The target was a bacterial regulatory protein of the ArsR family, from Thiotrichales.

Target sequence: MSSITNFLKVISDKNRLIILYVLNKNTLCVCDIQKLISLTQGALSIQLKNLVTTGLLESFKQGKWVFYKLDKNIPKYQLNILNELFKQVDKDEEVQQIISRLEISEICKI

Starting nanobody, numbered sequentially along the chain: QVQLVESGGGLVQPGRSLRLSCAASGYTLSGFYNAWYRQAPGKQRELVASIGPLDSIDYADSVKGRFTISRDNGKNTVYLQMNSLKPEDTAVYYCNVNAFRYWGQGTQVTVSS

Backbone model:
Amino acid sequence: MSSITNFLKVISDKNRLIILYVLNKNTLCVCDIQKLISLTQGALSIQLKNLVTTGLLESFKQGKWVFYKLDKNIPKYQLNILNELFKQVDKDEEVQQIISRLEISEICKI
Amino acid sequence: QVQLVESGGGLVQPGRSLRLSCAASGYTLSGFYNAWYRQAPGKQRELVASIGPLDSIDYADSVKGRFTISRDNGKNTVYLQMNSLKPEDTAVYYCNVNAFRYWGQGTQVTVSS
Repeated sequence: MSSITNFLKVISDKNRLIILYVLNKNTLCVCDIQKLISLTQGALSIQLKNLVTTGLLESFKQGKWVFYKLDKNIPKYQLNILNELFKQVDKDEEVQQIISRLEISEICKI
Repeated sequence: QVQLVESGGGLVQPGRSLRLSCAASGYTLSGFYNAWYRQAPGKQRELVASIGPLDSIDYADSVKGRFTISRDNGKNTVYLQMNSLKPEDTAVYYCNVNAFRYWGQGTQVTVSS
């Protein structure tokens, strides 16, 4: 039960859910993610570390940049729940306005 | 250099089938978002089908049951099988990888009676 409730607590945050939704469609570095979220770079780094620690994100280096993507080892039941949530997030007007303004940095290329 | 080359478009009669291909070079398709979008004249570009980075597949409601997205990792190619084509499917179809970043040039699909 503790792993289930911890998962639910993690994804109940608006910023973390938007981060997960965007990374379901993209592999991004911190600077691109920061364009979506009204957080300082330090606060964003804490959120990303939280998501990595809970097994929802993984990171990798390419050149001097750290990129984030969905963790390939997410438990199947968690991925199924996330996918259903993402269908609802996709319909949210505020989220669609945010991602429509996203300009992916040429510096953070994969 | 990343390149995405679409092929398989054309003019067909309603009810017929087409298979679009998007061959990628300079970028491995597996593990990343792969999608087909389309844009009809005077309309906004819309998602048709996608394979997410963890292989979740999604379709626009207007194409469910008629279109199938697939990927051949050995050929680094993503496909769109389009069955039971309707005039409403007429559009330029674009291959997209790693959403917002890599796009093909597009291939025209015209369904006309």

Every structure and every gain, loss or neutral effect described here was computed, not measured.

## Candidate 1: P53A

The binder's Pro53, in CDR2, rested against target Asn24. With alanine there, the modelled interface deteriorated. No reliable pose emerged, perhaps because the loop in this setting depended on proline's rigidity.

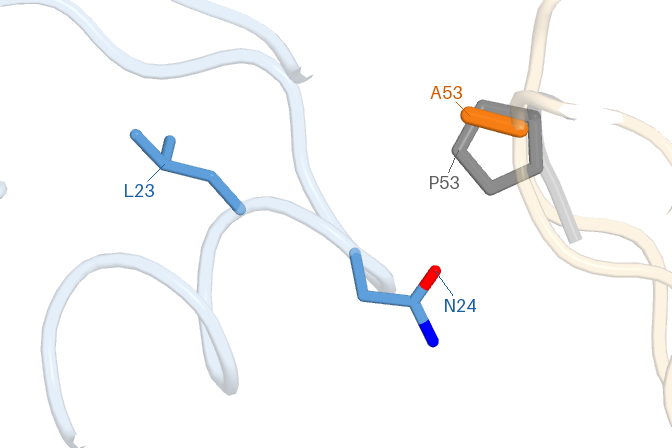
P53A beside Leu23 and Asn24, with the old side chain gray, the new one orange and target residues blue. Here and below, any dashes link polar atoms that lie close in one sampled model; the text goes by what most predictions agree on, which may be fewer bonds.

## Candidate 2: Y27I

Tyr27 in the binder's CDR1 lay against target Ile110. Replacing it with isoleucine left the modelled interface essentially unchanged. The new residue made no consistent contact, suggesting that the aromatic ring had contributed little. The starting design remained the current lead.

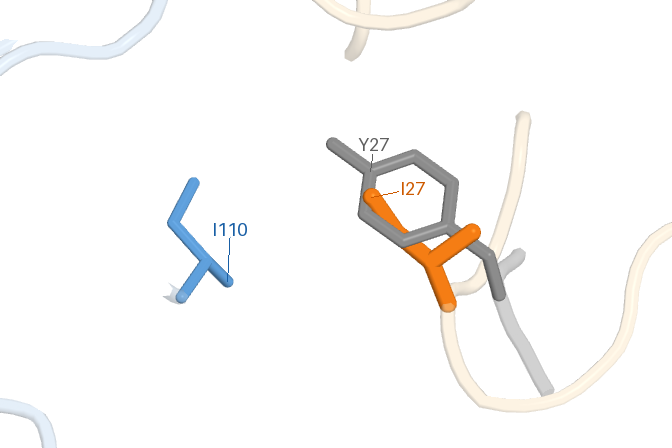
Y27I near target Ile110.

## Candidate 3: N98I

In CDR3, the binder's Asn98 hydrogen-bonded to the backbone of target Thr27. The modelled interface deteriorated when it became isoleucine, and the binder could not be placed with confidence. A branched hydrocarbon probably suited this polar spot less well than an amide.

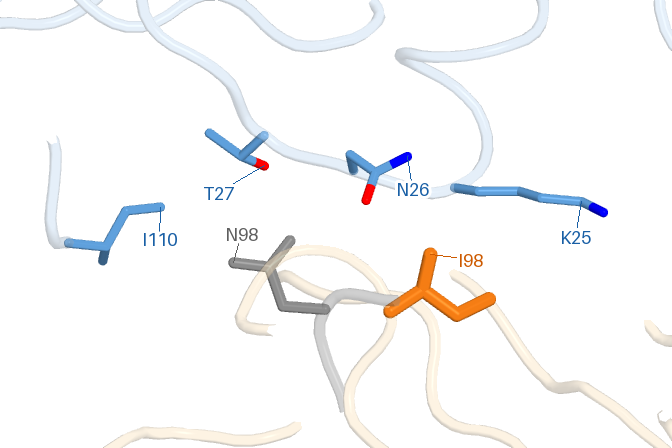
N98I, overlaid on the earlier pose, with target Lys25, Asn26, Thr27 and Ile110.

## Candidate 4: F100N

The binder's Phe100, also in CDR3, sat against target Ile99, Leu102 and Ile104. Asparagine in its place made the modelled interface deteriorate. The pose became uncertain, plausibly because a small polar group could not cover this hydrophobic patch.

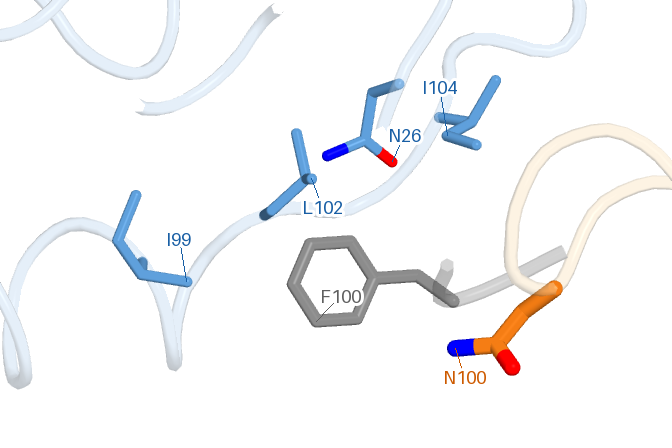
F100N with target Asn26, Ile99, Leu102 and Ile104.

## Candidate 5: Y27N

This substitution put asparagine in place of binder Tyr27, the neighbor of target Ile110. The modelled interface improved, and the candidate became the current lead. Asn27 still touched Ile110 and added hydrogen bonds to its backbone and to target Gln62. The position apparently rewarded a short polar group more than hydrophobic bulk.

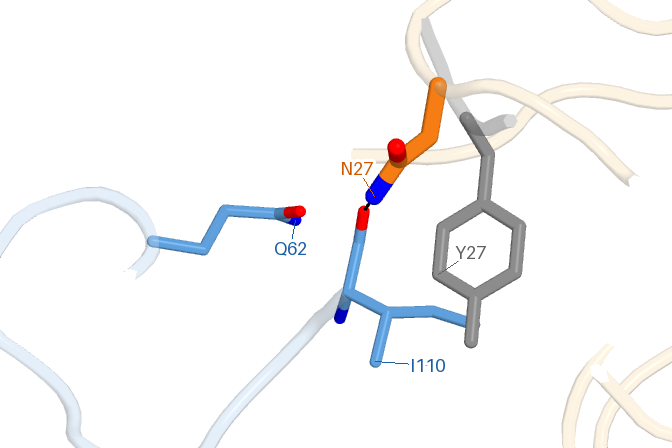
Y27N near target Gln62 and Ile110, with the old binder overlaid on the new pose.

## Candidate 6: Y33G

Binder Tyr33, in CDR1, leaned on target Lys25. On its replacement by glycine, the modelled interface deteriorated sharply. No dependable pose remained. An aromatic ring can shelter the hydrocarbon stem of lysine, and losing that support was a likely cause.

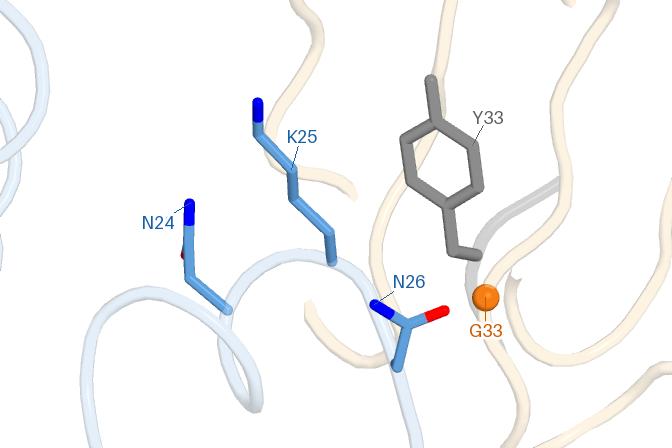
Y33G with target Asn24, Lys25 and Asn26.

## Candidate 7: N27Y, P53G, L54I, N98L

In the current lead, binder Asn27 bonded to target Gln62 and Ile110, and Pro53 touched target Asn24. Binder Leu54 met target Leu70, Lys72 and Leu79, while binder Asn98 engaged target Asn26 and Thr27. With all four replaced, the modelled interface deteriorated greatly, leaving no credible pose. The candidate gave up useful amides and probably loosened CDR2, but no single substitution could be blamed.

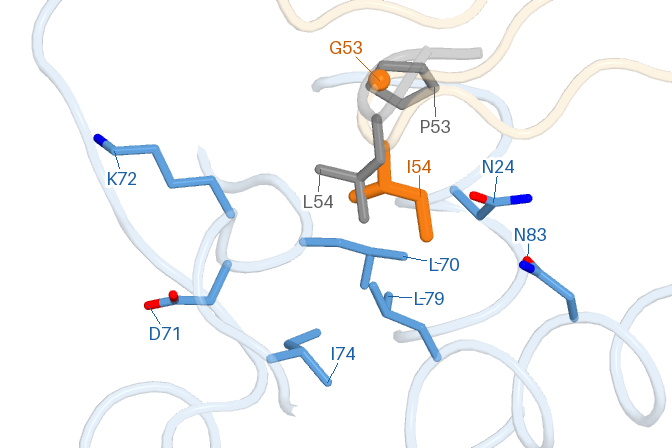
L54I and P53G with target Asn24, Leu70, Lys72 and Leu79.

## Candidate 8: A99L

Binder Ala99, in CDR3, touched target Lys25 and used its backbone to hydrogen-bond with Lys25 and Asn26. Leucine here improved the modelled interface and was carried forward into the current lead. The local contacts stayed the same, so they did not explain the gain. Elsewhere, binder Val2 formed a backbone hydrogen bond with target Ile110, and binder Arg101 reached target Leu102, hinting that the larger side chain helped seat the binder.

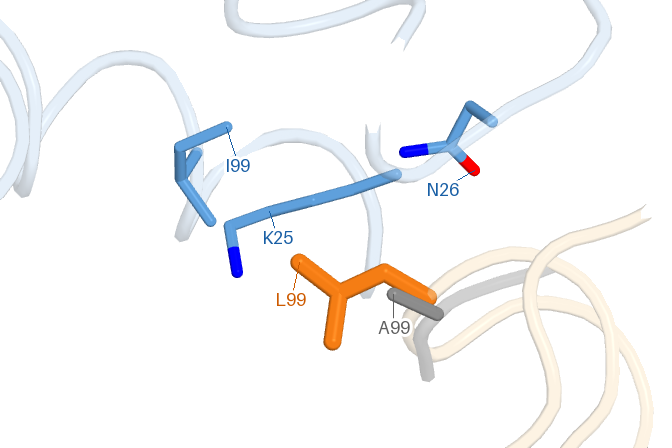
A99L with target Lys25, Asn26 and Ile99.

## Candidate 9: N27Y, F32Y, P53F, L99G

These substitutions replaced binder Asn27 (at target Gln62 and Ile110), Phe32 (at target Thr27 and Ile110), Pro53 (at target Asn24) and Leu99 (at target Lys25 and Asn26). A large deterioration of the modelled interface followed, with no trustworthy pose. Both earlier gains had been removed, and phenylalanine may have crowded CDR2, although these effects could not be separated.

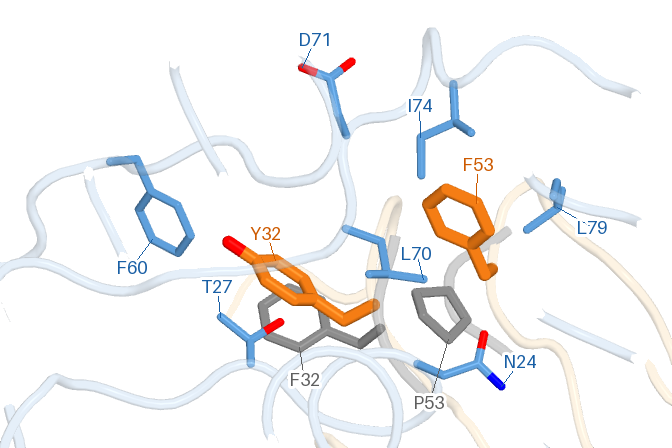
P53F and F32Y with target Asn24, Thr27, Phe60 and Leu70.

## Candidate 10: F32L

Binder Phe32, in CDR1, contacted target Thr27 and Ile110. The modelled interface held steady with leucine, and the current lead was retained. Leu32 touched only Ile110, and binder Arg101 lost contact with target Leu102. An aromatic ring therefore seemed unnecessary at position 32.

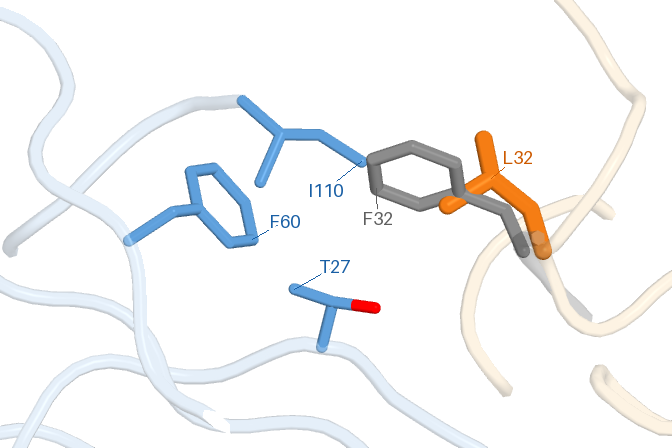
F32L with target Thr27, Phe60 and Ile110.

## Candidate 11: G31Y, L99T, F100W, Y102D

The backbone of binder Gly31 bonded to target Lys69, and that of Leu99 to target Lys25 and Asn26. Binder Phe100 lay on target Ile99 and Glu103, while binder Tyr102 bonded to target Glu106 and Ile110. Changing them together made the modelled interface deteriorate severely, and no pose was well supported. Aspartate near Glu106 may have been repelled, and the larger rings may have fitted poorly, but neither effect was isolated.

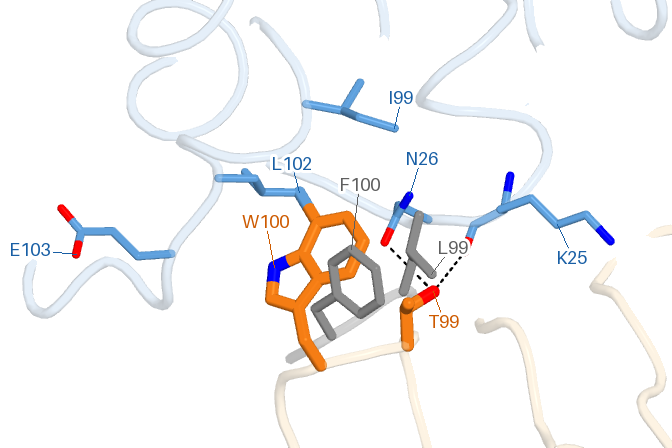
F100W and L99T with target Lys25, Asn26, Ile99 and Glu103.

## Candidate 12: L54I

Binder Leu54, in CDR2, nestled against target Leu70, Lys72 and Leu79. With its isomer isoleucine, the modelled interface deteriorated markedly. Ile54 kept the leucine contacts but lost Lys72. Binder Val2 and Gly31 also lost their hydrogen bonds, and Arg101 left target Leu102. Branching closer to the backbone may have been awkward in the loop as it then stood.

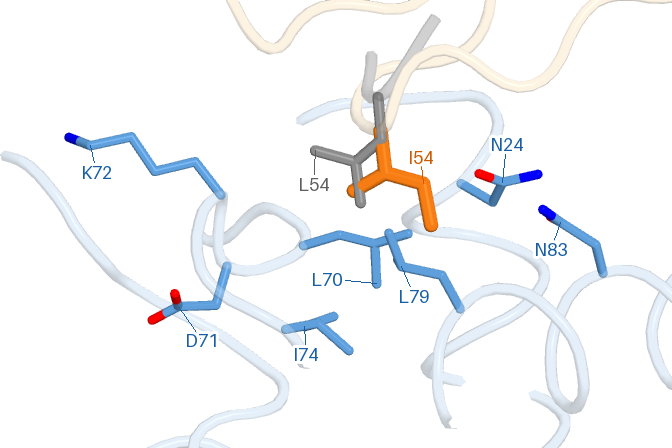
L54I with target Asn24, Leu70, Lys72 and Leu79.

## Candidate 13: N27Y, L54I, S56N, N98I

Binder Asn27 engaged target Gln62 and Ile110, and Leu54 met target Leu70, Lys72 and Leu79. Binder Ser56 only grazed target Asn83, and Asn98 contacted target Asn26 and Thr27. The modelled interface deteriorated heavily under the combined substitutions, and the binder's placement was unresolved. This was consistent with earlier results: L54I and N98I had each been unfavorable alone, and N27Y reversed a gain.

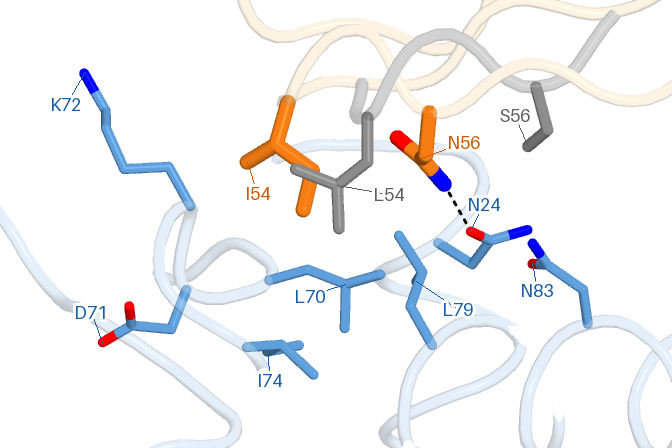
L54I and S56N with target Asn24, Leu70, Leu79 and Asn83.

## Candidate 14: S56N

Here the only change was to binder Ser56, the CDR2 residue that brushed target Asn83. The modelled interface deteriorated. Asn56 hydrogen-bonded to target Asn24 and Asn83 and touched Leu79, but binder Val2, Gly31 and Phe32 lost contacts. Binder Lys64 also came near the like-charged target Lys87. These distant costs apparently outweighed the local gains.

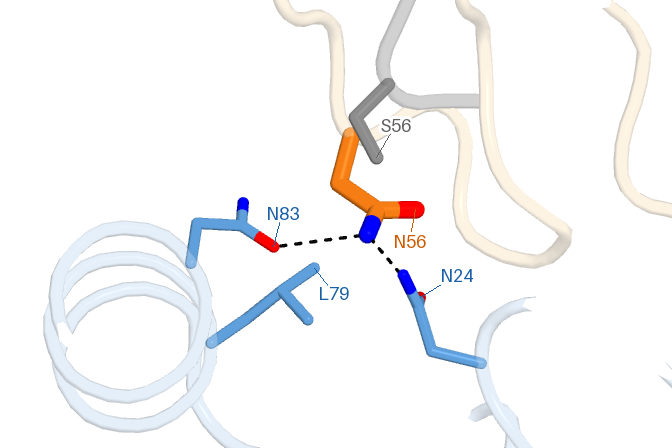
S56N with target Asn24, Leu79 and Asn83.

## Candidate 15: P53A

Alanine again replaced binder Pro53 beside target Asn24, now in the current lead carrying Y27N and A99L. Once more, the modelled interface deteriorated. Ala53, which unlike proline has a backbone NH, formed a main-chain hydrogen bond with Asn24. However, binder Val2 and Gly31 lost their bonds to target Ile110 and Lys69, which may have cost more.

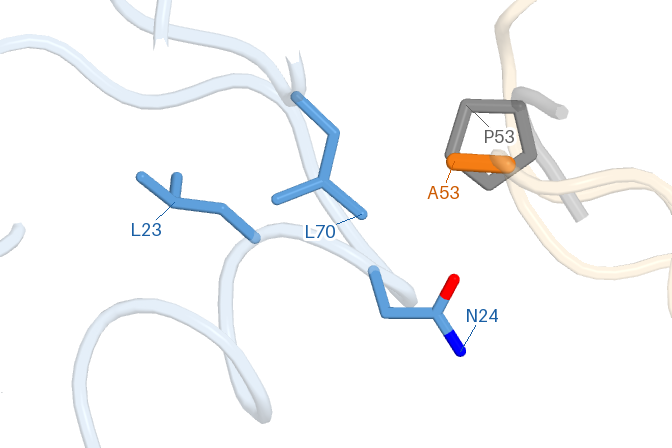
P53A with target Leu23, Asn24 and Leu70.

## Candidate 16: F32D, P53A, L54I, S56N

Binder Phe32 lay against target Thr27 and Ile110. In CDR2, Pro53 touched target Asn24, Leu54 met target Leu70, Lys72 and Leu79, and Ser56 skimmed target Asn83. With all four substituted, the modelled interface improved greatly, making this candidate the current lead.

Binder Asp32 hydrogen-bonded to target Thr27 and formed a salt bridge with Lys69. Binder Ala53, Ile54 and Asn56 all hydrogen-bonded to target Asn24, the first two through their backbones. Ala53 also touched target Leu70, and Ile54 now lay against target Leu79, Leu82, Asn83 and Phe86. Binder Ser30 gained a bond to target Lys69 and Arg101 reached target Ile107, while binder Val2, Gly31 and Asn98 lost hydrogen bonds.

Each CDR2 substitution had been unfavorable alone. Together they may have let the loop settle differently, with isoleucine against a hydrophobic helical surface. F32D was never tested alone, so its share of the gain was unknown.

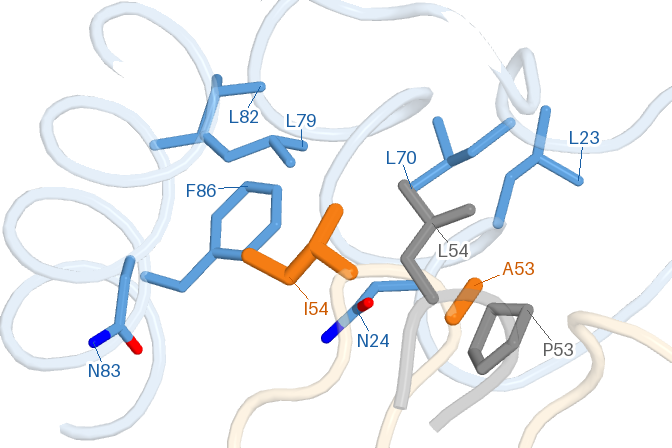
L54I and P53A with target Asn24, Leu70, Leu79, Leu82, Asn83 and Phe86.

## Candidate 17: Y102S

Binder Tyr102, in CDR3, hydrogen-bonded to the backbone of target Ile110. Shortening it to serine caused the modelled interface to deteriorate. Ser102 had no lasting contact, the binder moved, and its Ser30, Phe100 and Arg101 each lost an interaction. Serine kept a hydroxyl group but probably lacked the reach to use it.

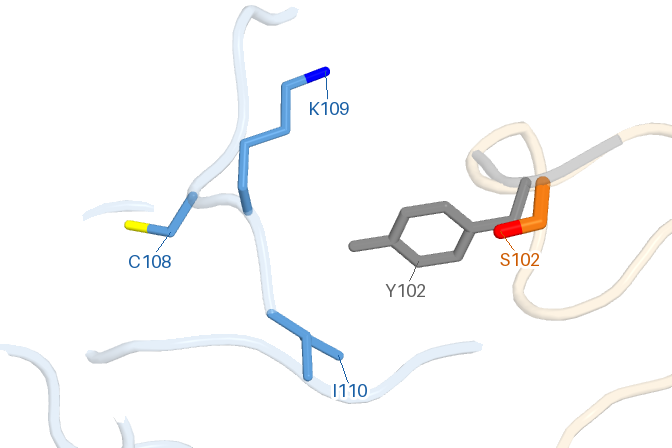
Y102S with target Cys108, Lys109 and Ile110.

## Candidate 18: Y33D

Aspartate replaced binder Tyr33, which still rested on target Lys25. The modelled interface deteriorated steeply, and no convincing pose was found. Although aspartate could in principle pair with lysine, this result and Y33G both suggested that the site needed a broad packing surface.

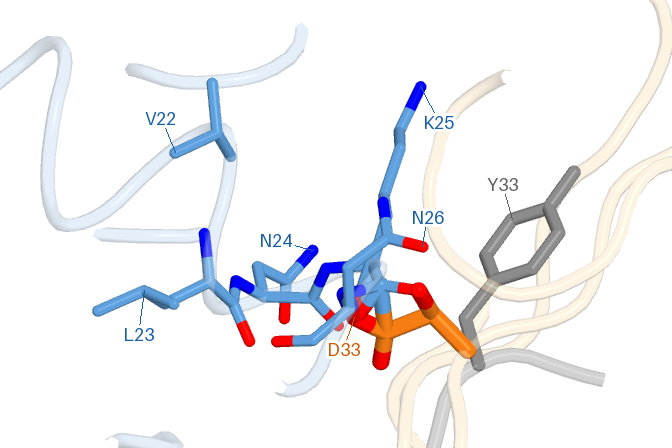
Y33D with target Leu23, Asn24, Lys25 and Asn26.

## Candidate 19: D32E, Y33F, I54L, N98R

Binder Asp32 bonded to target Thr27 and Lys69, and Tyr33 lay on target Lys25. Binder Ile54 engaged target Asn24, Leu79, Leu82, Asn83 and Phe86, while Asn98 touched target Asn26. After these substitutions, the modelled interface deteriorated substantially.

The binder shifted, and its Glu32 lost the salt bridge and scarcely reached target Thr27. Binder Phe33 kept the Lys25 contact, but Leu54 lost the Asn24 bond and lay against target Leu70, Ile74 and Leu79. Binder Arg98 bonded to target Asn26 and Thr27, while binder Asp58 approached the like-charged target Asp90. Disruption at positions 32 and 54 was a plausible cause, though no substitution was isolated.

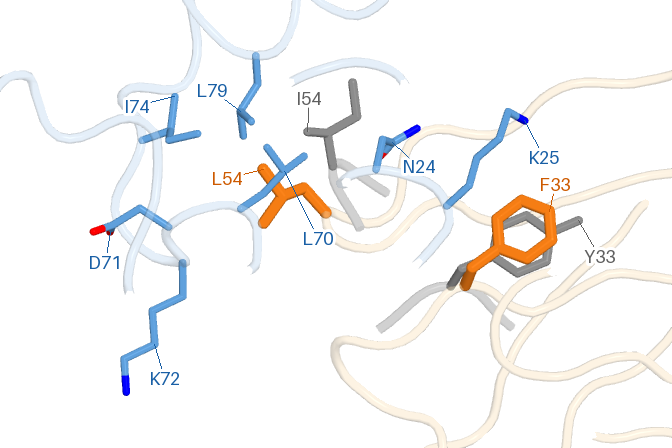
I54L and Y33F with target Asn24, Lys25, Leu70, Ile74 and Leu79.

## What the target favored

Candidate 16 was the best design overall, carrying Y27N, F32D, P53A, L54I, S56N and A99L. Its interface was predicted with confidence and was greatly improved over the start.

Final sequence: QVQLVESGGGLVQPGRSLRLSCAASGNTLSGDYNAWYRQAPGKQRELVASIGAIDNIDYADSVKGRFTISRDNGKNTVYLQMNSLKPEDTAVYYCNVNLFRYWGQGTQVTVSS

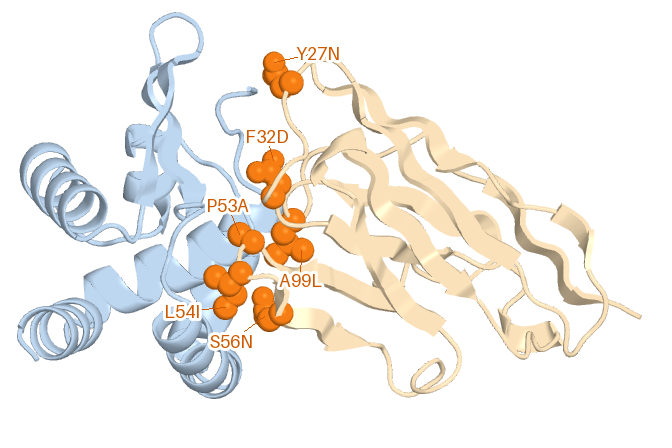
The final complex, with the target pale blue, the binder pale orange and side chains that differ from the start shown as orange spheres.

The predictions favored a binder that gripped target Asn24 through Thr27 with hydrogen bonds, many from the backbone, and covered the hydrophobic surfaces on either side. Binder Tyr33 and Leu99 supplied bulk against target Lys25, and binder Phe100 provided a hydrophobic ring against target Ile99. Near target Ile110, the preferred binder residues were a short amide at 27 and a long-reaching tyrosine at 102, with Arg101 contacting target Leu102, Ser105 and Ile107.

Binder Ala53, Ile54 and Asn56 were favored only as a set, together with Asp32. That combination paired CDR2 with target Asn24, put a branched hydrophobe against target Leu79, Leu82 and Phe86, and placed a short acid beside target Lys69.

The predictions argued against small replacements at binder positions 33, 100 and 102, against a branched hydrophobe in place of Asn98, and against introducing the CDR2 substitutions singly.